# Designing a nanobody against a staphylococcal replication initiator domain

The target is a Staphylococcus protein containing a replication initiator A N-terminal domain. The site of interest spans the face of a helix and the neighboring strands and loops, mixing hydrophobic side chains with charged ones.

Target sequence: MGQPNTKHFVIDKILFEKEEYRSLSDGAKLTYGILDDYIKVAIDNKWIDQDGIYIWISSEQLGYILNKSNNTVSKIKKELEEVGLLKQKRVGRSQPNKLYIAEPTE

Starting nanobody: EVQLVESGGGLVQPGGSLRLSCAASGGPLNRHIVGWFRQAPGKEREFVAAIDTRYGIAAYADSVKGRFTISADNSKNTAYLQMNSLKPEDTAVYYCAKYSSAAKFDWGQGTLVTVSS

The two are predicted to dock like this:
Amino acid sequence: MGQPNTKHFVIDKILFEKEEYRSLSDGAKLTYGILDDYIKVAIDNKWIDQDGIYIWISSEQLGYILNKSNNTVSKIKKELEEVGLLKQKRVGRSQPNKLYIAEPTE
Amino acid sequence: EVQLVESGGGLVQPGGSLRLSCAASGGPLNRHIVGWFRQAPGKEREFVAAIDTRYGIAAYADSVKGRFTISADNSKNTAYLQMNSLKPEDTAVYYCAKYSSAAKFDWGQGTLVTVSS
Repeated sequence: MGQPNTKHFVIDKILFEKEEYRSLSDGAKLTYGILDDYIKVAIDNKWIDQDGIYIWISSEQLGYILNKSNNTVSKIKKELEEVGLLKQKRVGRSQPNKLYIAEPTE
Repeated sequence: EVQLVESGGGLVQPGGSLRLSCAASGGPLNRHIVGWFRQAPGKEREFVAAIDTRYGIAAYADSVKGRFTISADNSKNTAYLQMNSLKPEDTAVYYCAKYSSAAKFDWGQGTLVTVSS
């Protein structure tokens, strides 16, 4: 499995500027930046379909990356979905959801 | 909105080369994931290649790895697909696509590539 760029990742300033994104918790904004960095992993793994590019990792793996509980990860995902920065697609039994992240709208 | 126009398709003999272009307008390409898909007659659209225009990271379908190269020139707001060692099975309509704020691909109109003797 590929790895993202390990030196740094980018937090888009629009998450602090546009009113609809200002309601996101600091954890959600941070998580978005981390997921965006995982797009490199998605490309390397060909996690790409006609619906988009998806990050296909488990909630447990995401929790480990974020150093957060599964409950916190679930709340963060809901925050991101509510503002349109994340879509999830259920794949099947015992499989992680596909996580489609969106570029922020200006 | 960013809009995509493909060009560079045509008829080429087996073993030949073509360079497809995907010019973007209405906004910069440098914040987008750009990809190429292709669709042969009677078949489903399939992934060919993608590049993250921010970092230059690319991936390829197994069927084209080593023969095709995706690149981007942010100064020209254009992505490219260099296709070498073309085979008859590469015949298809090639679509440029960008991944954007709706978490889905937006598609160009397509350009036909025919590999035939």

All structures and binding effects described here are computed, and none is measured. Residues are numbered sequentially along each chain, without an antibody numbering scheme. Each variant is built on, and compared with, the best design so far, called the template.

In the starting model, the binder's CDR2 lies along the helix, where Arg54 pairs with target Asp36. CDR3 meets the strands and loops around target Ile53 and Tyr100, while framework Asp62 pairs with target Lys46.

## 1. Y99H/A102I

In CDR3, binder Tyr99 rests on target Gly52 and Ile53 and hydrogen-bonds to the backbone of Ile53 and Ile101. Binder Ala102 only grazes the target's own Ala102. The variant is predicted to bind worse and is discarded. Its pose is too uncertain to interpret, and neither change can be blamed separately.

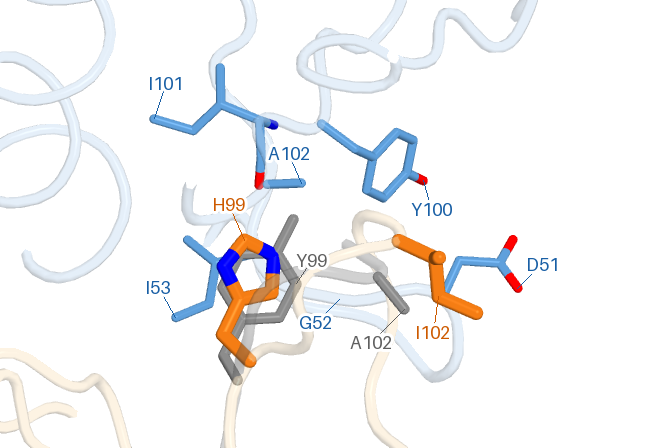
Y99H/A102I near target Gly52, Ile53 and Ile101, with old side chains in gray, new ones in orange and target residues in blue. Each close-up shows one of several predicted models, with close polar atoms joined by dashes; the text counts only contacts that most of the models share.

## 2. Y99I

Binder Tyr99 alone is replaced, exchanging the ring and hydroxyl beside target Ile53 for a branched hydrocarbon. The calculation disfavors this, so tyrosine stays. No reliable pose emerges; isoleucine, which branches close to its backbone, may be the wrong shape for this space.

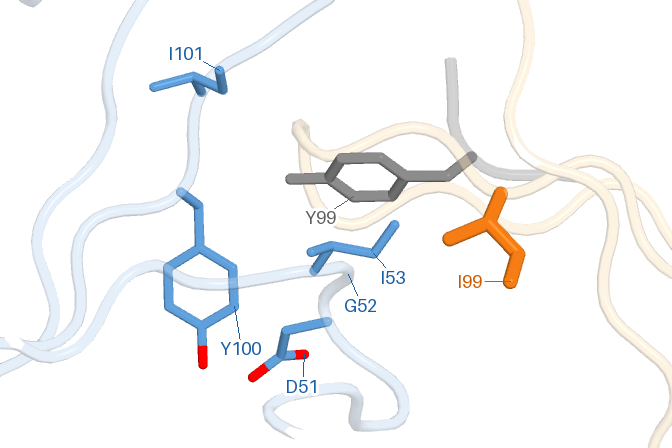
Y99I beside target Gly52, Ile53 and Ile101.

## 3. S101L

Binder Ser101, also in CDR3, lightly touches target Gly84, Ala102, Glu103 and Thr105. With leucine, predicted binding is worse, and the template is unchanged. The complex cannot be modelled with confidence, but a bulky nonpolar group plausibly fits this partly polar stretch poorly.

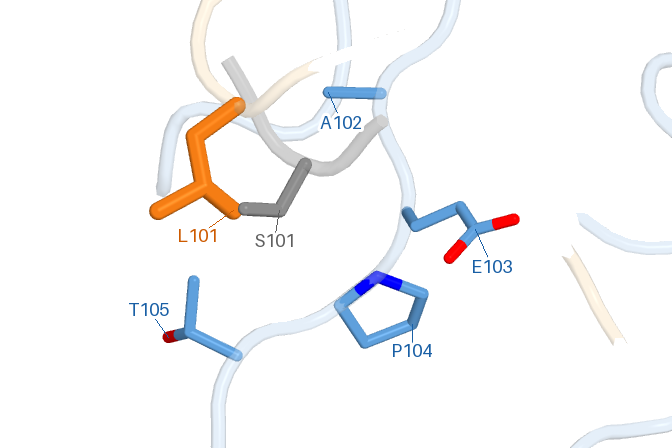
S101L near target Ala102, Glu103 and Thr105.

## 4. R31F

Binder Arg31 in CDR1 forms a salt bridge with target Asp12. Phenylalanine leaves predicted binding about the same and is not adopted. It finds no steady partner, and hydrogen bonds from binder His32 to target Glu103 and from binder Ala103 to target Lys87 disappear. These bonds and the salt bridge apparently contribute little.

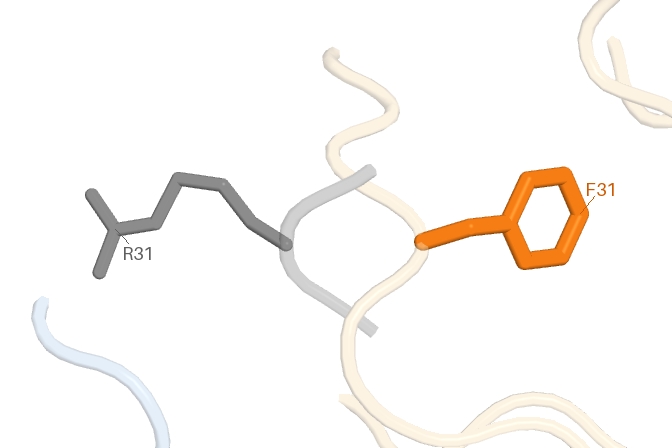
R31F, with the old binder overlaid on the new pose and no target residue close enough to draw.

## 5. F105I

The CDR3 ring of binder Phe105 lies against target Ile48, Gly52 and Ile53. Isoleucine is disfavored by the calculation and set aside. The pose is unresolved, though a smaller side chain would probably cover less of this patch. Glycine leaves the target backbone exposed, a surface well suited to a flat ring.

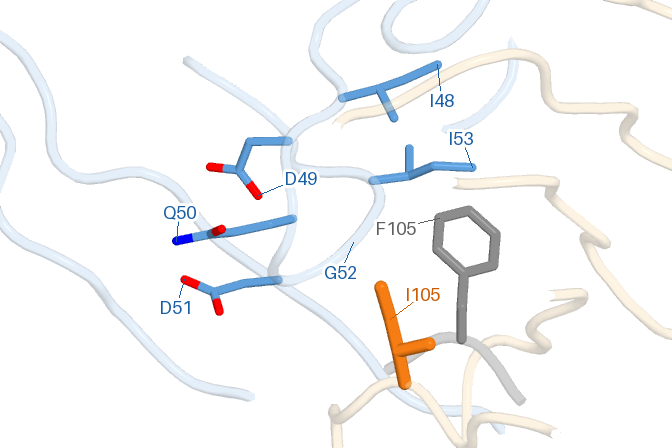
F105I at the target segment from Ile48 to Ile53.

## 6. S101G/A103V

Binder Ser101 has only light contacts, whereas binder Ala103 sits against target Tyr100 and Ala102 and makes a backbone hydrogen bond to Lys87. The pair is predicted to bind worse and is dropped. Without a dependable pose, the effects of added flexibility and added bulk cannot be separated.

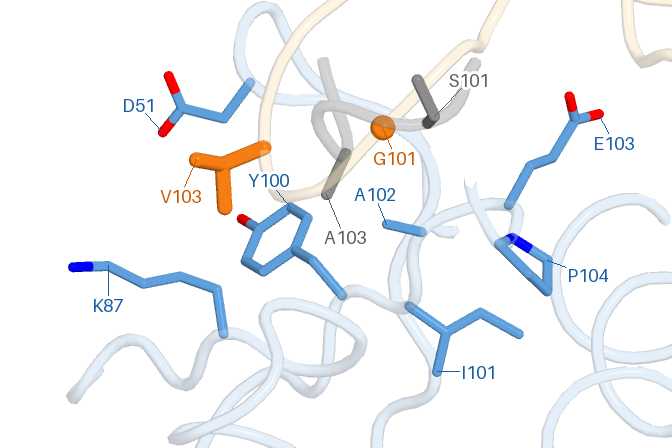
S101G/A103V near target Lys87, Tyr100, Ala102 and Glu103.

## 7. A50Y

Binder Ala50 in CDR2 just reaches target Ile48. The calculation disfavors tyrosine, and alanine remains. No trustworthy placement is found. Crowding is a possible cause, since a light contact need not mean room for a ring.

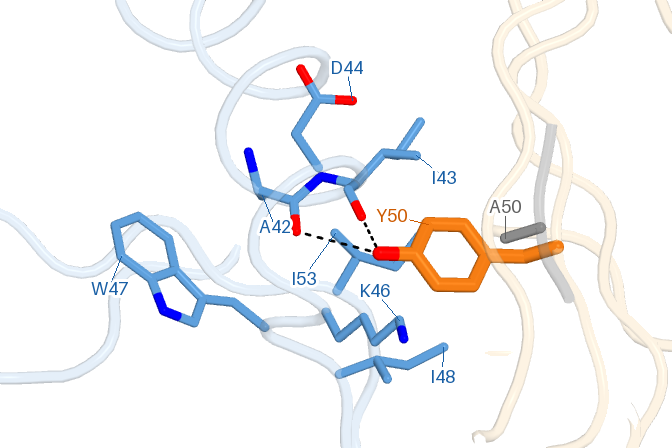
A50Y near target Ile43, Trp47 and Ile48.

## 8. A58T/F105W

Binder Ala58 in CDR2 brushes target Ile43, and binder Phe105 covers target Ile48, Gly52 and Ile53. This variant is predicted to bind better and becomes the template.

Thr58 remains marginal. Trp105 keeps the old contacts, extends to target Gln50 and hydrogen-bonds to the backbone of Asp49. Binder Ser101 also settles against target Thr105. The broader ring and its NH donor offer a likely explanation, although the changes are not tested separately.

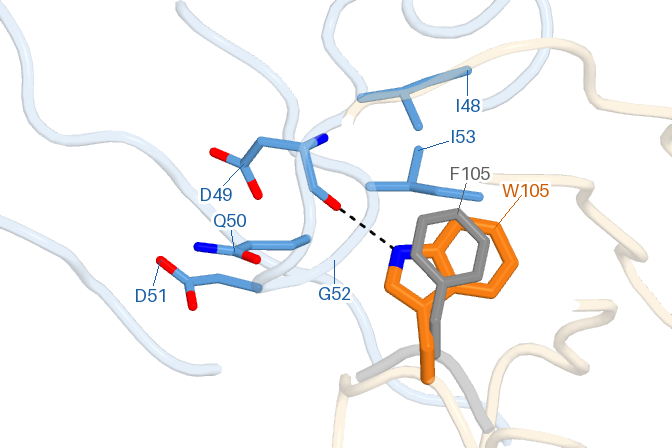
F105W against target Ile48, Asp49, Gln50, Gly52 and Ile53.

## 9. N30S

Binder Asn30 in CDR1 has no lasting contact with the target. Serine makes no appreciable difference to the prediction and is not kept. It too lacks a steady partner, suggesting a position outside the interface.

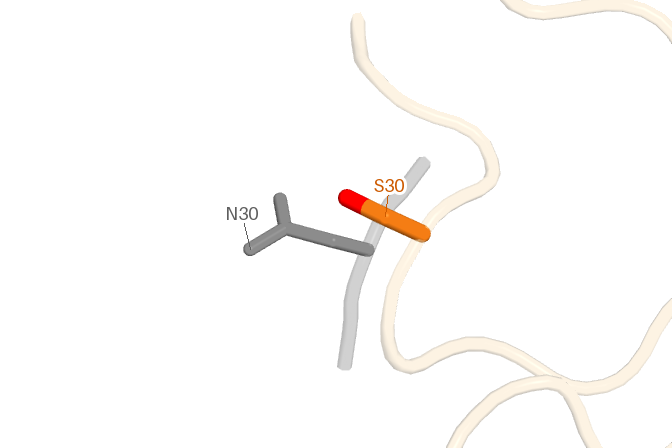
N30S, with no target residue near enough to draw.

## 10. D52I/Y55E

Both CDR2 residues face the target helix, binder Asp52 against Ile43 and binder Tyr55 against Lys40. The calculation favors the pair, and both enter the template.

Ile52 touches target Lys40 as well as Ile43, while Glu55 keeps the Lys40 contact and adds a salt bridge. Binder Ser101 gains contact with target Glu103. Lost are the hydrogen bonds from binder His32 to target Glu103 and from binder Tyr99 to target Ile101, along with binder Ile57's contact with target Ile43. Charge pairing may outweigh these losses, but neither change is isolated.

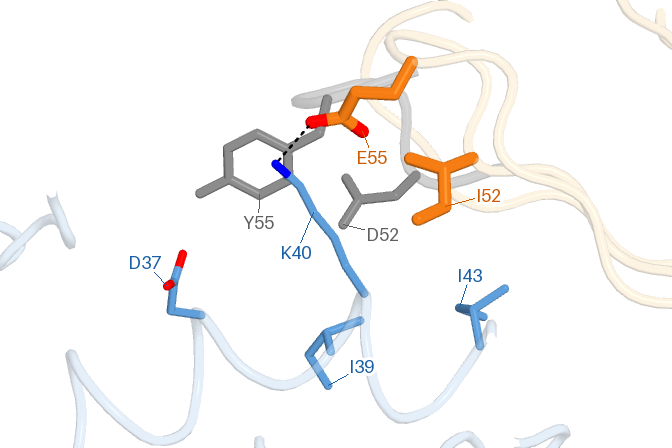
D52I/Y55E beside target Ile39, Lys40 and Ile43.

## 11. S101G/A103V

This pair is now applied to the updated template. Here binder Ser101 lies against target Glu103 and shares a backbone hydrogen bond with it, and binder Ala103 contacts target Tyr100 and Ala102. Predicted binding is worse, so neither change is retained.

Val103 adds contact with target Lys87, but Gly101 loses the hydrogen bond and only skims target Glu103 and Thr105. The loss at position 101 may cost more than valine supplies.

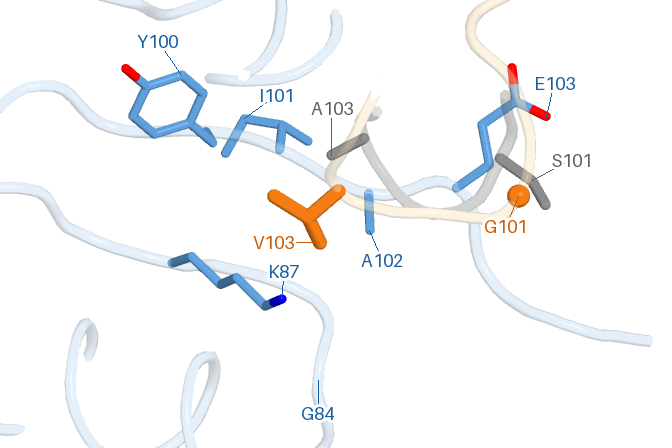
S101G/A103V near target Lys87, Tyr100, Ala102 and Glu103.

## 12. Y99L

Binder Tyr99 still rests on target Gly52 and Ile53, hydrogen-bonding to the Ile53 backbone. Leucine is favored by the calculation and carried forward.

Leu99 gives up that bond and nestles against target Ile53 and Glu103. Binder Ser100 gains a backbone hydrogen bond with target Glu103, and binder Arg31 a salt bridge with target Glu106. Close contacts between binder Ser101 and target Glu103, and between binder Trp105 and target Ile48, lapse. Leucine branches farther from its backbone than isoleucine and may let the loop settle better, though the two were tried on different templates.

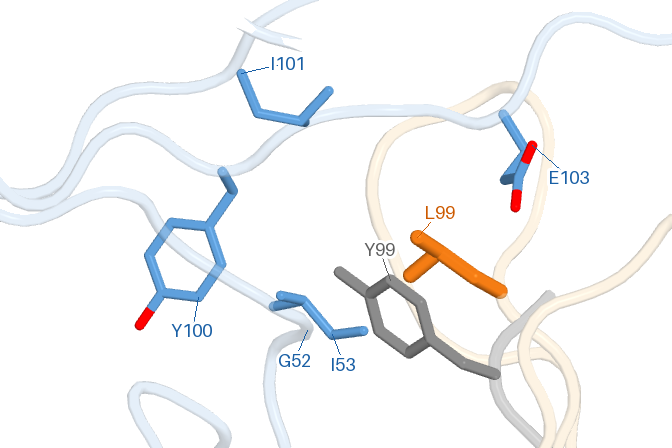
Y99L near target Gly52, Ile53 and Glu103.

## 13. A103V/K104G

In CDR3, binder Ala103 contacts target Tyr100, Ile101 and Ala102, while binder Lys104 grazes target Asp51 and Lys87. The variant is predicted to bind better, and both changes are kept.

Val103 reaches further, to target Leu86 and Lys87. Gly104 lightly touches target Asp51 and Gly52, and binder Trp105 regains target Ile48. Valine may fill this surface more fully, with glycine easing the loop's fit. Both disfavored Val103 variants lacked Ser101 and kept Lys104, so context probably matters.

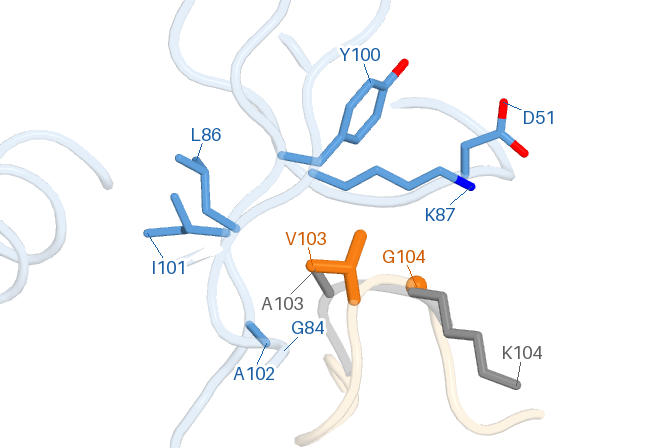
A103V/K104G near target Asp51, Leu86, Lys87 and Tyr100.

## 14. L99I/S101V/A102E

In this template, binder Leu99 lies against target Gly52, Ile53 and Glu103, and binder Ser101 against target Thr105. Binder Ala102 skims target Gly84 and Ala102. Predicted binding is far worse, and all three changes are discarded.

Ile99 loses target Gly52, while Val101 and Glu102 make only faint contacts. Binder Ile33 loses a backbone hydrogen bond to target Glu103, and binder Arg45 replaces Phe37 against target Gln50. Side chains branched near the backbone may strain CDR3, and the new acid may be unwelcome near target Glu103, but their shares are unknown.

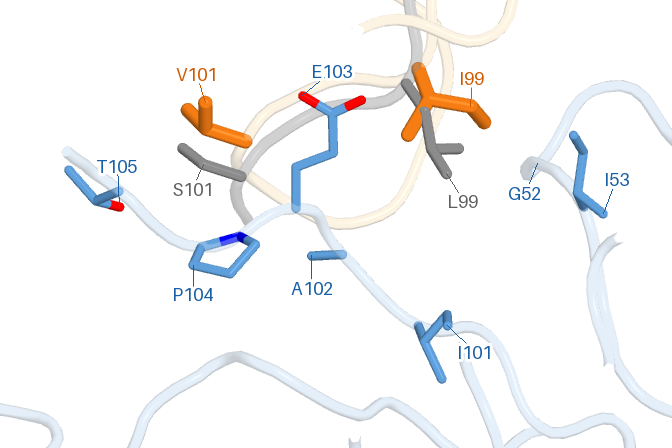
L99I/S101V near target Gly52, Ile53, Glu103 and Thr105.

## 15. R31S

Binder Arg31 now makes only glancing contact with target Glu103. The calculation is essentially indifferent to serine, and the template stands. Ser31 makes the same slight contact, again suggesting that this position contributes little.

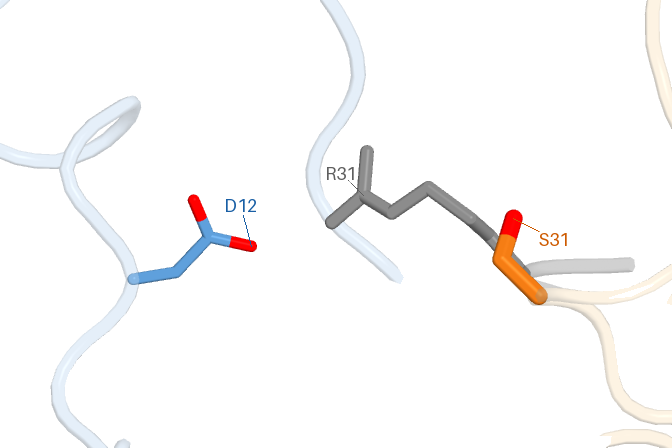
R31S, shown with target Asp12.

## 16. R31S/I52D/A102P

Binder Arg31 grazes target Glu103, binder Ile52 rests on target Lys40 and Ile43, and binder Ala102 skims target Gly84 and Ala102. The calculation favors this combination, which becomes the template.

Ser31 stays peripheral, the restored Asp52 keeps only target Ile43, and Pro102 sits firmly against target Gly84. Binder His32 gains contact with target Glu103, and binder Tyr60 a backbone hydrogen bond to target Lys46. Binder Ile33 shifts from target Ile53 to Ile39 and loses its bond to Glu103, while binder Ser101 loosens from target Thr105.

Since R31S alone is neutral, the gain probably comes from the other changes. Proline may stiffen CDR3 in a useful shape, but its effect cannot be separated from that of Asp52.

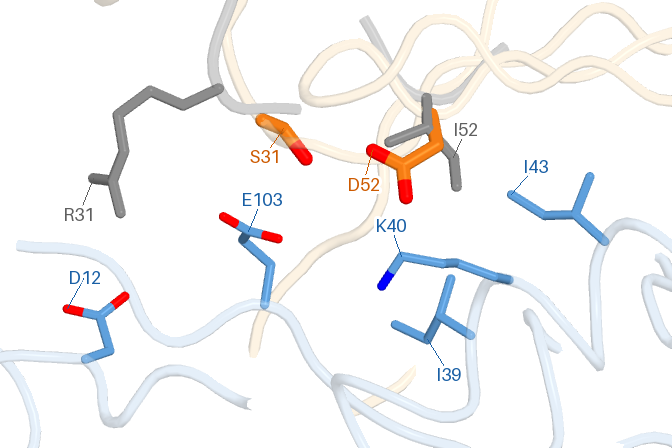
I52D/R31S with target Asp12, Lys40, Ile43 and Glu103.

## 17. S101G

Binder Ser101 lightly touches target Tyr21, Gly84, Leu85, Ala102 and Glu103. Glycine is predicted to bind worse, so serine stays.

Gly101 also makes only light contacts. Binder Ile33 gains target Ile43 and Ile53, but binder Pro102 loses its close fit against target Gly84. Serine may help hold the loop's shape, which would agree with both earlier Gly101 variants.

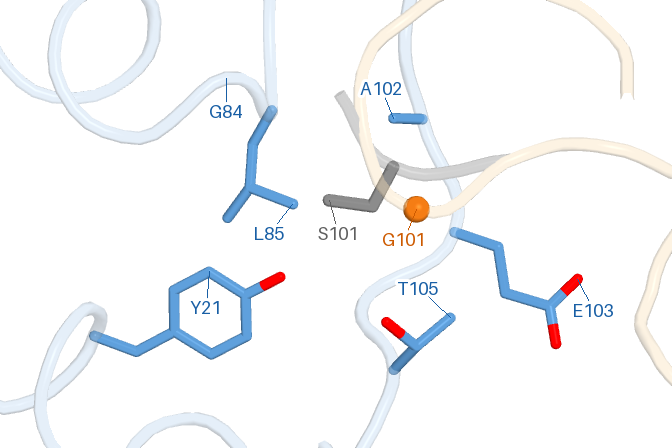
S101G near target Tyr21, Gly84, Leu85 and Glu103.

## The resulting design

Variant 16 is the best overall. It has a confidently modelled interface and is predicted to bind far better than the start. It carries R31S, Y55E, A58T, Y99L, A102P, A103V, K104G and F105W.

Final nanobody: EVQLVESGGGLVQPGGSLRLSCAASGGPLNSHIVGWFRQAPGKEREFVAAIDTREGITAYADSVKGRFTISADNSKNTAYLQMNSLKPEDTAVYYCAKLSSPVGWDWGQGTLVTVSS

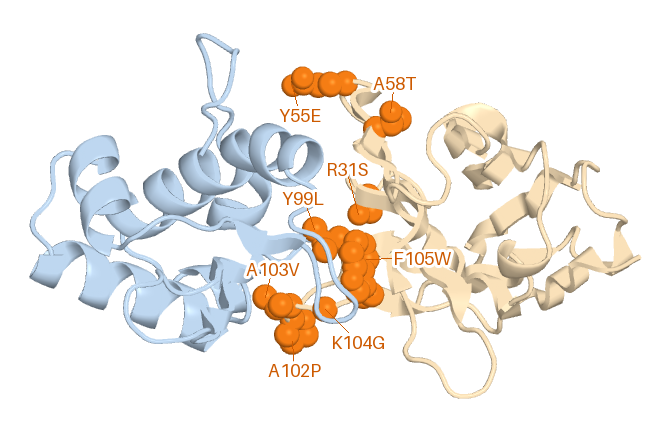
The final complex, with the target in pale blue, the binder in pale orange and side chains that differ from the start as orange spheres.

## What this target wants from a binder

The predictions favor a closely fitted CDR3. Binder position 105 suits a large aromatic, with tryptophan covering target Ile48, Gln50 and Gly52 and bonding to the Asp49 backbone. Position 99 prefers leucine against target Ile53. Valine at 103 covers target Leu86, Lys87 and Tyr100 through Ala102, and is favored alongside Ser101 and Gly104. Proline fits at 102, while the backbones of binder Ser100 and Val103 bond to target Glu103 and Gly84, respectively.

On the helical side, the favored design uses complementary charges: binder Arg54 with target Asp36, Glu55 with Lys40, and Asp62 with the nearby loop's Lys46. Binder Ile33, Ile57, Ala59 and Phe47 cover the target's hydrophobic Ile39, Ile43 and Ile48. Binder positions 30 and 31 appear tolerant, and both aspartate and isoleucine occur at 52 in favored variants.

The calculations argue against isoleucine at binder positions 99 and 105, tyrosine at 50, and replacing Ser101. Despite its light contacts, every variant that alters that serine is predicted to bind worse.